The target was a cyclophilin-like domain-containing protein from Oscillibacter, or possibly a single domain of it. Its site combined an exposed strand edge, a partly hydrophobic loop and a charged patch at the start of a helix.

Target sequence: MANTTVLVKFPGQALCYMKVPTDRIEEIYESIAGLQSTEVDIFSLYRGFYYIPMDKNRGRKKLPANMTAYLVDSAGEMGVVDITGVFVICKLPKGLLHPMADMTPEDTEQVIKLLQN

Starting design, a 66-residue minibinder: HFVEDEARRHFEQFGGVLRLLRRPSEREVTFLATYPDPDTGEERRYRIDVRLDPDEVPLAIRIVRL

All structures and binding outcomes described here were computed, and none was measured.

At the start, the binder's fourth strand paired with the target's backbone between Thr38 and Ser44. Its first helix and third strand met the target loop at Leu96, Leu97 and His98, and its Phe14 and Tyr35 lay against target Arg24. Each mutant was made from, and compared with, the best design so far, called the template.

L59F changed binder Leu59, on the fourth strand, which paired with the backbone of target Ser44 and touched Val72. Set against the template, the mutant was a weaker predicted binder. It could not be placed reliably on the target, so no contacts explained the loss, and the edit was dropped.

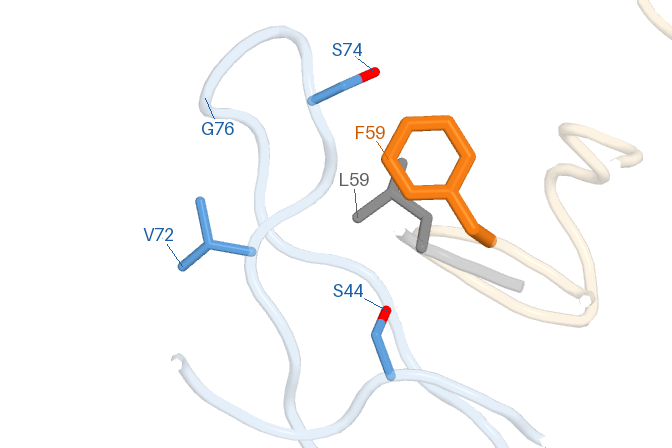
L59F beside target Ser44, Val72, Ser74 and Gly76, with the old side chain gray, the new one orange and target residues blue. Here and below, any dashes link polar atoms that lie close in one sampled model; the text goes by what most predictions agree on, which may be fewer bonds.

A7G removed the methyl group of binder Ala7, in the first helix, which only grazed target Leu97. The prediction flagged a possible no-op for affinity. Glycine grazed the same residue, suggesting that the methyl added little to the interface. The template kept alanine.

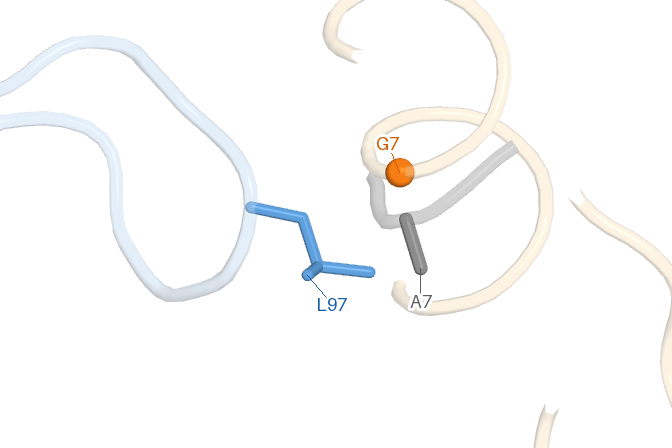
A7G beside target Leu97.

F14Y and R65I came together. Binder Phe14, in the first helix, had rested on target Arg24, while binder Arg65, on the fourth strand, had a salt bridge to target Glu30 and both packing and backbone pairing with Thr38. The edits were predicted to favor complex formation, and the mutant became the template. In a shifted pose, Tyr14 met target Pro99, and Ile65 kept the Thr38 contacts while trading the salt bridge for packing against target Glu26. Binder Asp37 and Asp39 now paired with target Arg24, plausibly suiting its charge, but this mutant could not separate the two edits.

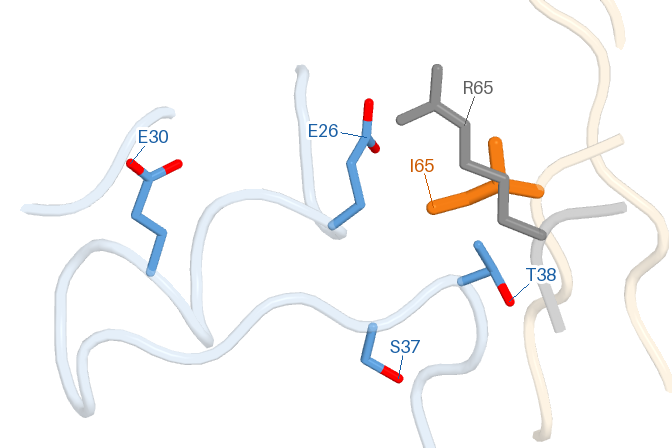
R65I beside target Glu26, Glu30, Ser37 and Thr38.

Q13E put a negative charge on the first helix at binder Gln13, which had no lasting contact with the target. The mutant was predicted to bind more strongly than the template and replaced it. Glu13 had no steady partner in this model either, although binder Tyr14 gained packing against target His98. The contacts did not clearly explain the gain.

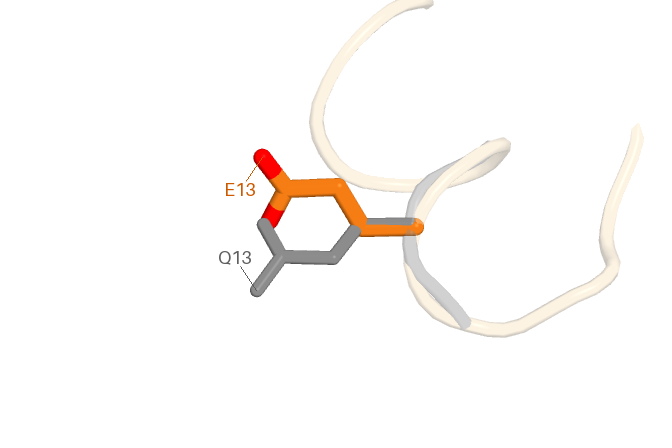
Q13E, with no target residue near enough to be drawn.

I65L moved the side-chain branch of binder Ile65, which lay against target Glu26 and Thr38. The prediction flagged a large affinity loss, and isoleucine stayed. Leu65 held Thr38 but lost Glu26, the pose shifted, and binder Tyr14 left target His98 and Pro99. Branching close to the backbone suits strands, and may have helped hold the whole binder in position.

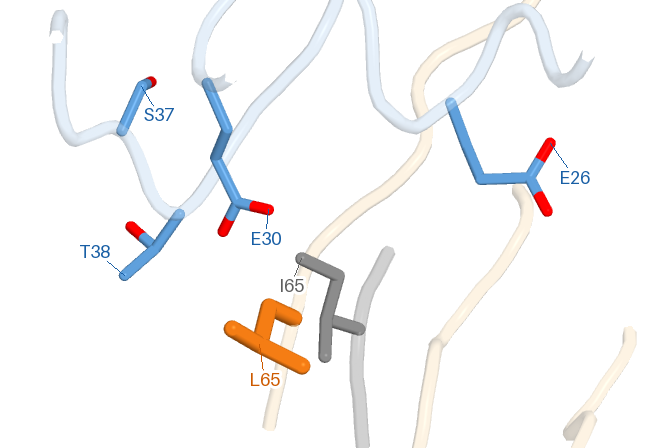
I65L beside target Glu26, Glu30, Ser37 and Thr38.

I65R restored the starting arginine in place of the same binder isoleucine, next to target Glu26 and Thr38. It was predicted to disfavor complex formation and was not kept. Arg65 held Thr38 without regaining its salt bridge to target Glu30. As with leucine, its packing against Glu26 disappeared and binder Tyr14 lost target His98 and Pro99. This reversal isolated position 65, indicating that isoleucine itself contributed in this template.

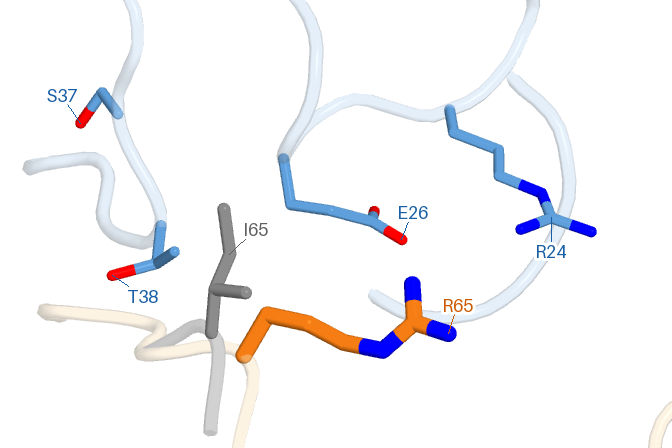
I65R beside target Arg24, Glu26, Ser37 and Thr38.

I61H placed a polar ring in the middle of the fourth strand, where binder Ile61 paired with the backbone of target Ile42. Against the template, the mutant was a far weaker predicted binder and was discarded. His61 kept the pairing, added a hydrogen bond to that backbone and touched target Ile42 and Leu96, but the binder shifted and its Tyr14 lost target Pro99. Histidine probably fitted poorly among these hydrophobic neighbors, despite the added contacts.

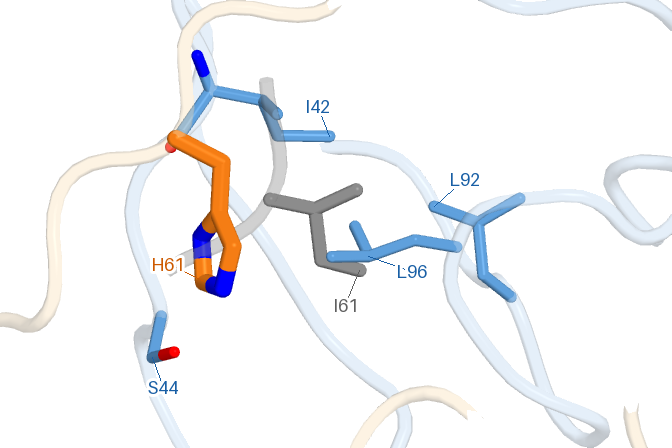
I61H beside target Ile42, Ser44, Leu92 and Leu96.

V64L lengthened binder Val64, a fourth-strand residue resting against target Glu39. A large affinity loss was predicted, so valine remained. Leu64 still touched Glu39, but the pose moved and the salt bridge from binder Asp39 to target Arg24 broke. Leucine's weaker preference for strands may have unsettled the paired edge.

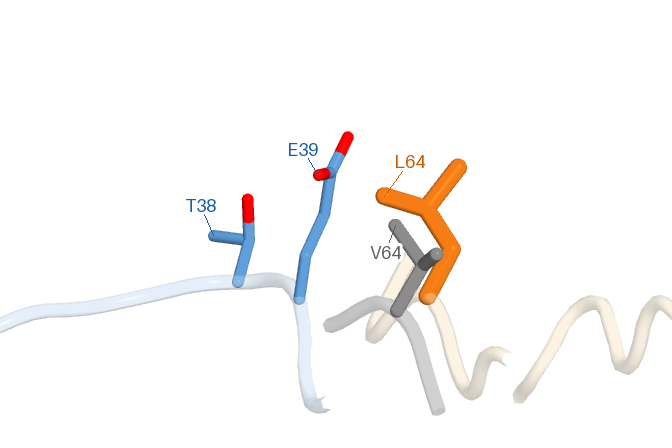
V64L beside target Thr38 and Glu39.

V64R put a positive charge where binder Val64 touched target Glu39. The edit likely disfavored complex formation, according to the prediction, and was dropped. Arg64 formed a salt bridge with Glu39, yet binder Asp39 again lost target Arg24. Both replacements suggested that valine's compact, beta-branched shape mattered more here than extra reach or a matching charge.

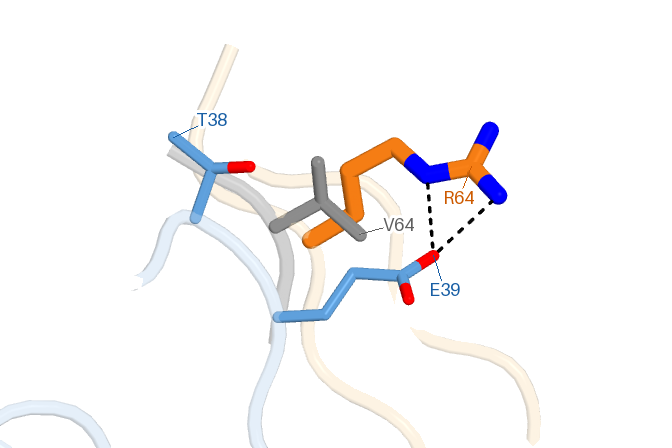
V64R beside target Thr38 and Glu39.

R44A truncated binder Arg44, on the third strand, which formed a salt bridge with target Glu26 while lying against the like-charged target Arg24. The mutant was predicted to bind more weakly than the template and was set aside. Ala44 made no steady contact, and binder Asp37 and Asp39 both lost their bridges to Arg24. The arginine apparently supported a network of charges worth more than any repulsion it caused.

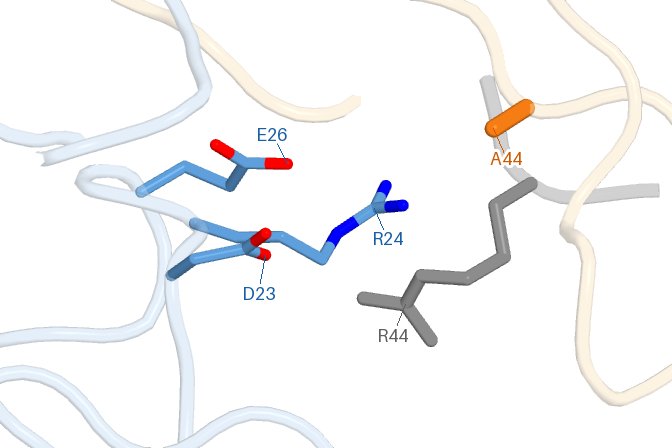
R44A beside target Asp23, Arg24 and Glu26.

I61L exchanged binder Ile61, the backbone partner of target Ile42, for its isomer. The prediction flagged a possible affinity loss, and the template stood. Leu61 kept the pairing and touched target Leu96, but the pose shifted and binder Tyr14 lost target Pro99. The penalty was smaller than with histidine, consistent with a need for both hydrophobicity and isoleucine's shape.

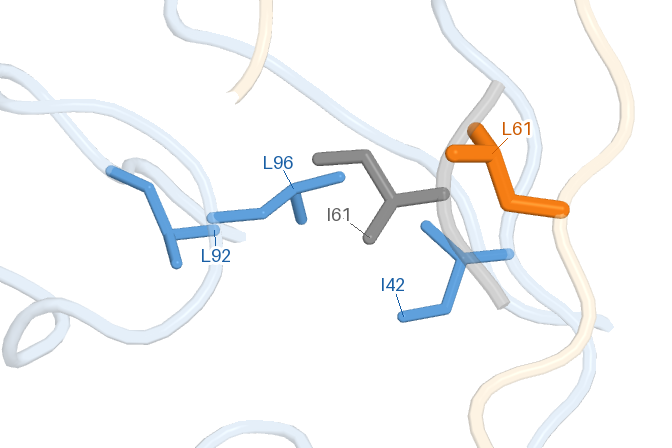
I61L beside target Ile42, Leu92 and Leu96.

R62N replaced binder Arg62, which formed a salt bridge from the fourth strand to target Asp41. The edit was predicted to disfavor complex formation strongly and was not kept. Asn62 hydrogen-bonded to Asp41 and the backbone of target Val40, while binder Arg44 lost its bridge to target Glu26. A short, neutral amide was probably a poor substitute for a positive charge facing this acidic strand.

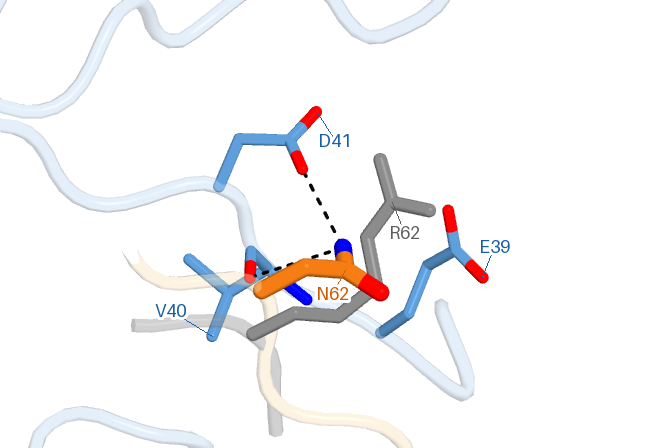
R62N beside target Glu39, Val40 and Asp41.

F11K put lysine in the first helix in place of binder Phe11, which lay against target Leu97 and His98. The mutant was a stronger predicted binder and became the template. Lys11 had no steady target contact, but binder Tyr14 gained a hydrogen bond to the backbone of Leu97, and binder Glu6 and Arg9 reached target Leu96 and Lys94, respectively. Removing the bulky ring may have let the helix settle better against the loop.

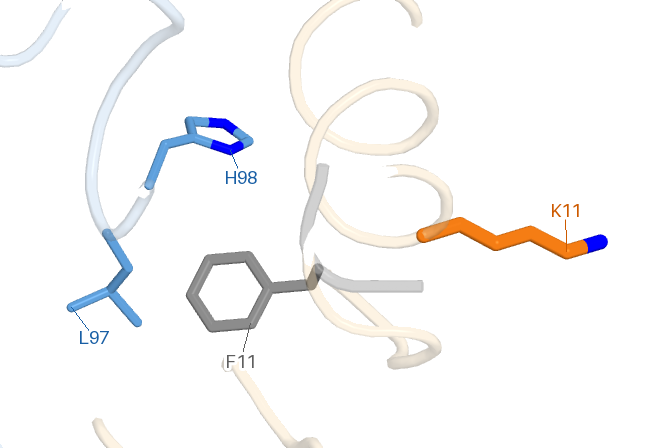
F11K beside target Leu97 and His98.

F31R and D37M changed the second strand, where binder Phe31 touched target Leu96 and binder Asp37 formed a salt bridge with target Arg24. The prediction flagged a large affinity loss, and neither edit was kept. Arg31 had no steady partner, and Met37 touched Arg24 without pairing its charge. The pose shifted, undoing the helix contacts gained with F11K. Lost hydrophobic packing, the lost salt bridge or both could have been responsible.

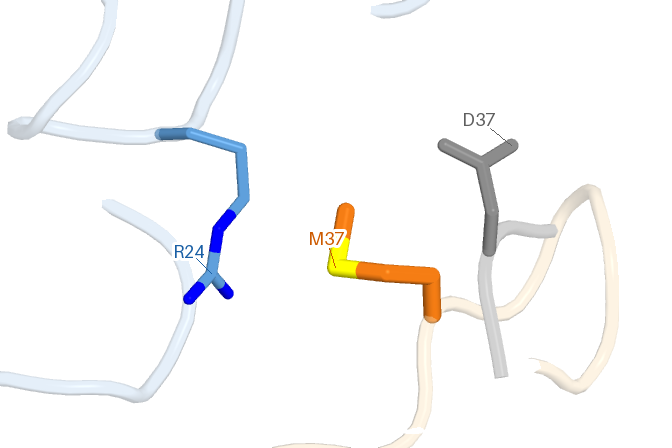
D37M beside target Arg24.

V50A shortened binder Val50, a third-strand residue in contact with target Leu96. It was predicted to disfavor complex formation, so valine stayed. Ala50 still reached Leu96, but binder Ile48 no longer did, and binder Ile63 lost target Ile25. The smaller side chain probably loosened the hydrophobic cluster.

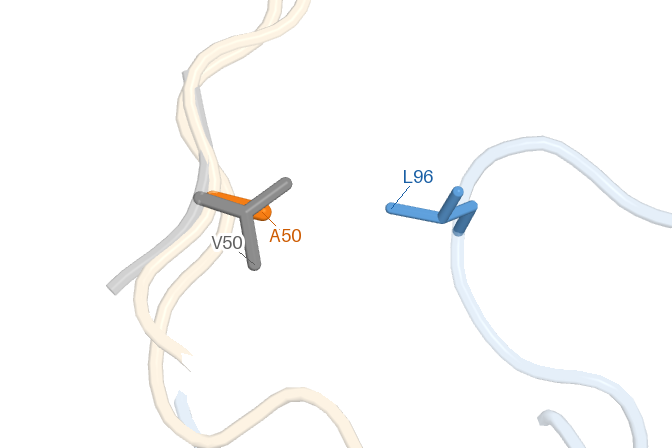
V50A beside target Leu96.

L59W introduced a large ring at binder Leu59, which paired with the backbone of target Ser44. Set against the template, the mutant was a weaker predicted binder and was dropped. Trp59 kept the pairing and added packing against target Asp73 and Ser74, so the contacts did not explain the loss. Together with L59F, it hinted that aromatic bulk did not suit this position.

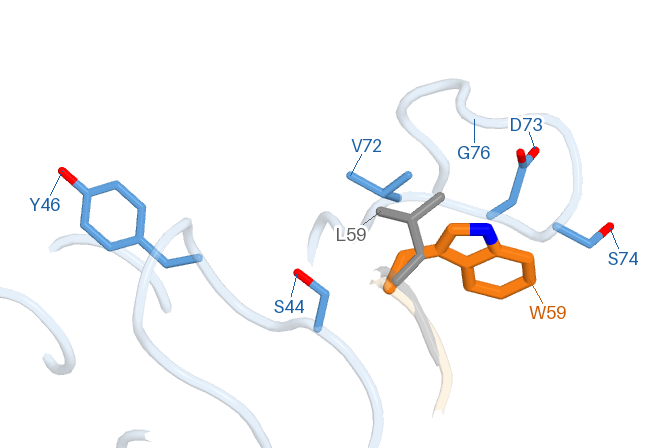
L59W beside target Ser44, Tyr46, Val72, Asp73, Ser74 and Gly76.

I61L and R62N were combined on the template that now carried Lys11. Binder Ile61 paired with target Ile42 and touched Leu96, while binder Arg62 bridged to target Asp41. The prediction flagged a large affinity loss, and the pair was discarded. Leu61 packed against target Ile42, Tyr50 and Leu96, and Asn62 hydrogen-bonded to target Glu39 and Asp41, but the salt bridges to target Asp41 and Glu26 were gone. Each edit had been unfavorable alone on the previous template, so both may have contributed.

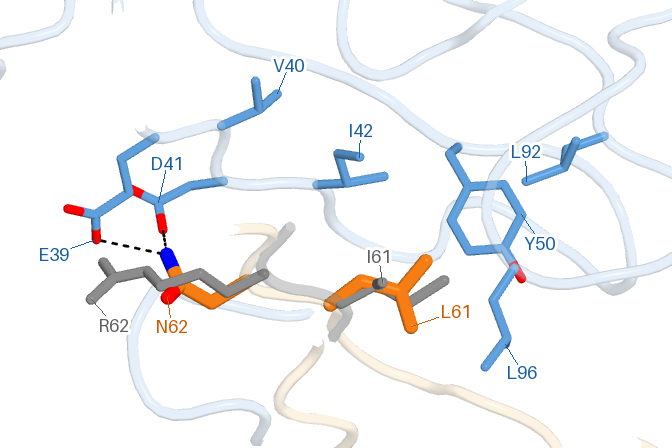
I61L and R62N beside target Glu39, Val40, Asp41, Ile42, Tyr50, Leu92 and Leu96.

The best design overall carried F11K, Q13E, F14Y and R65I. It was predicted to bind far better than the starting design, and its interface was modelled with confidence.

Final sequence: HFVEDEARRHKEEYGGVLRLLRRPSEREVTFLATYPDPDTGEERRYRIDVRLDPDEVPLAIRIVIL

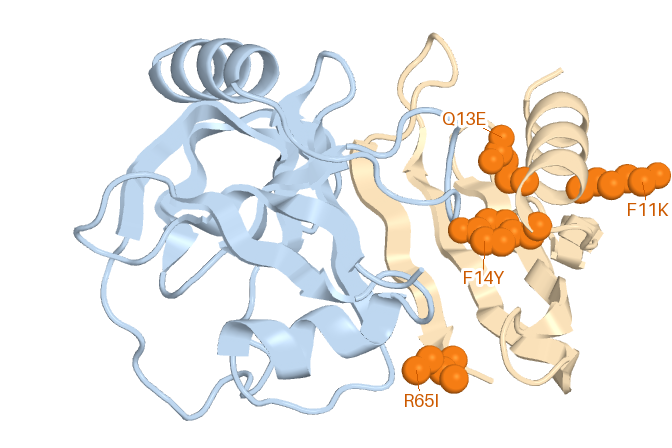
The whole final complex, with the target pale blue, the binder pale orange and side chains that differ from the start as orange spheres.

The predictions favored a binder strand, positions 59 to 65, paired with the target's edge from Thr38 to Ser44. Along it they preferred beta-branched Ile61, Val64 and Ile65, a positive Arg62 opposite target Asp41, and leucine over aromatic rings at 59.

Around target Leu96 and Leu97, the favored design supplied hydrophobic cover from binder Phe31, Ile48, Val50, Ile61 and Ile63. Its helix carried lysine rather than phenylalanine at 11, a Tyr14 that both packed against and hydrogen-bonded to the target loop, and a Glu13 that bridged to target Lys94 in the final model. At the charged patch, binder Asp37 and Asp39 faced target Arg24, and binder Arg44 paired with target Glu26.

The predictions argued against losing beta-branching at binder positions 61, 64 or 65, even to leucine, shrinking Val50, or removing the charge of Arg44 or Arg62. Extra contacts at an edited residue were a poor guide, since they often came with losses elsewhere in the interface.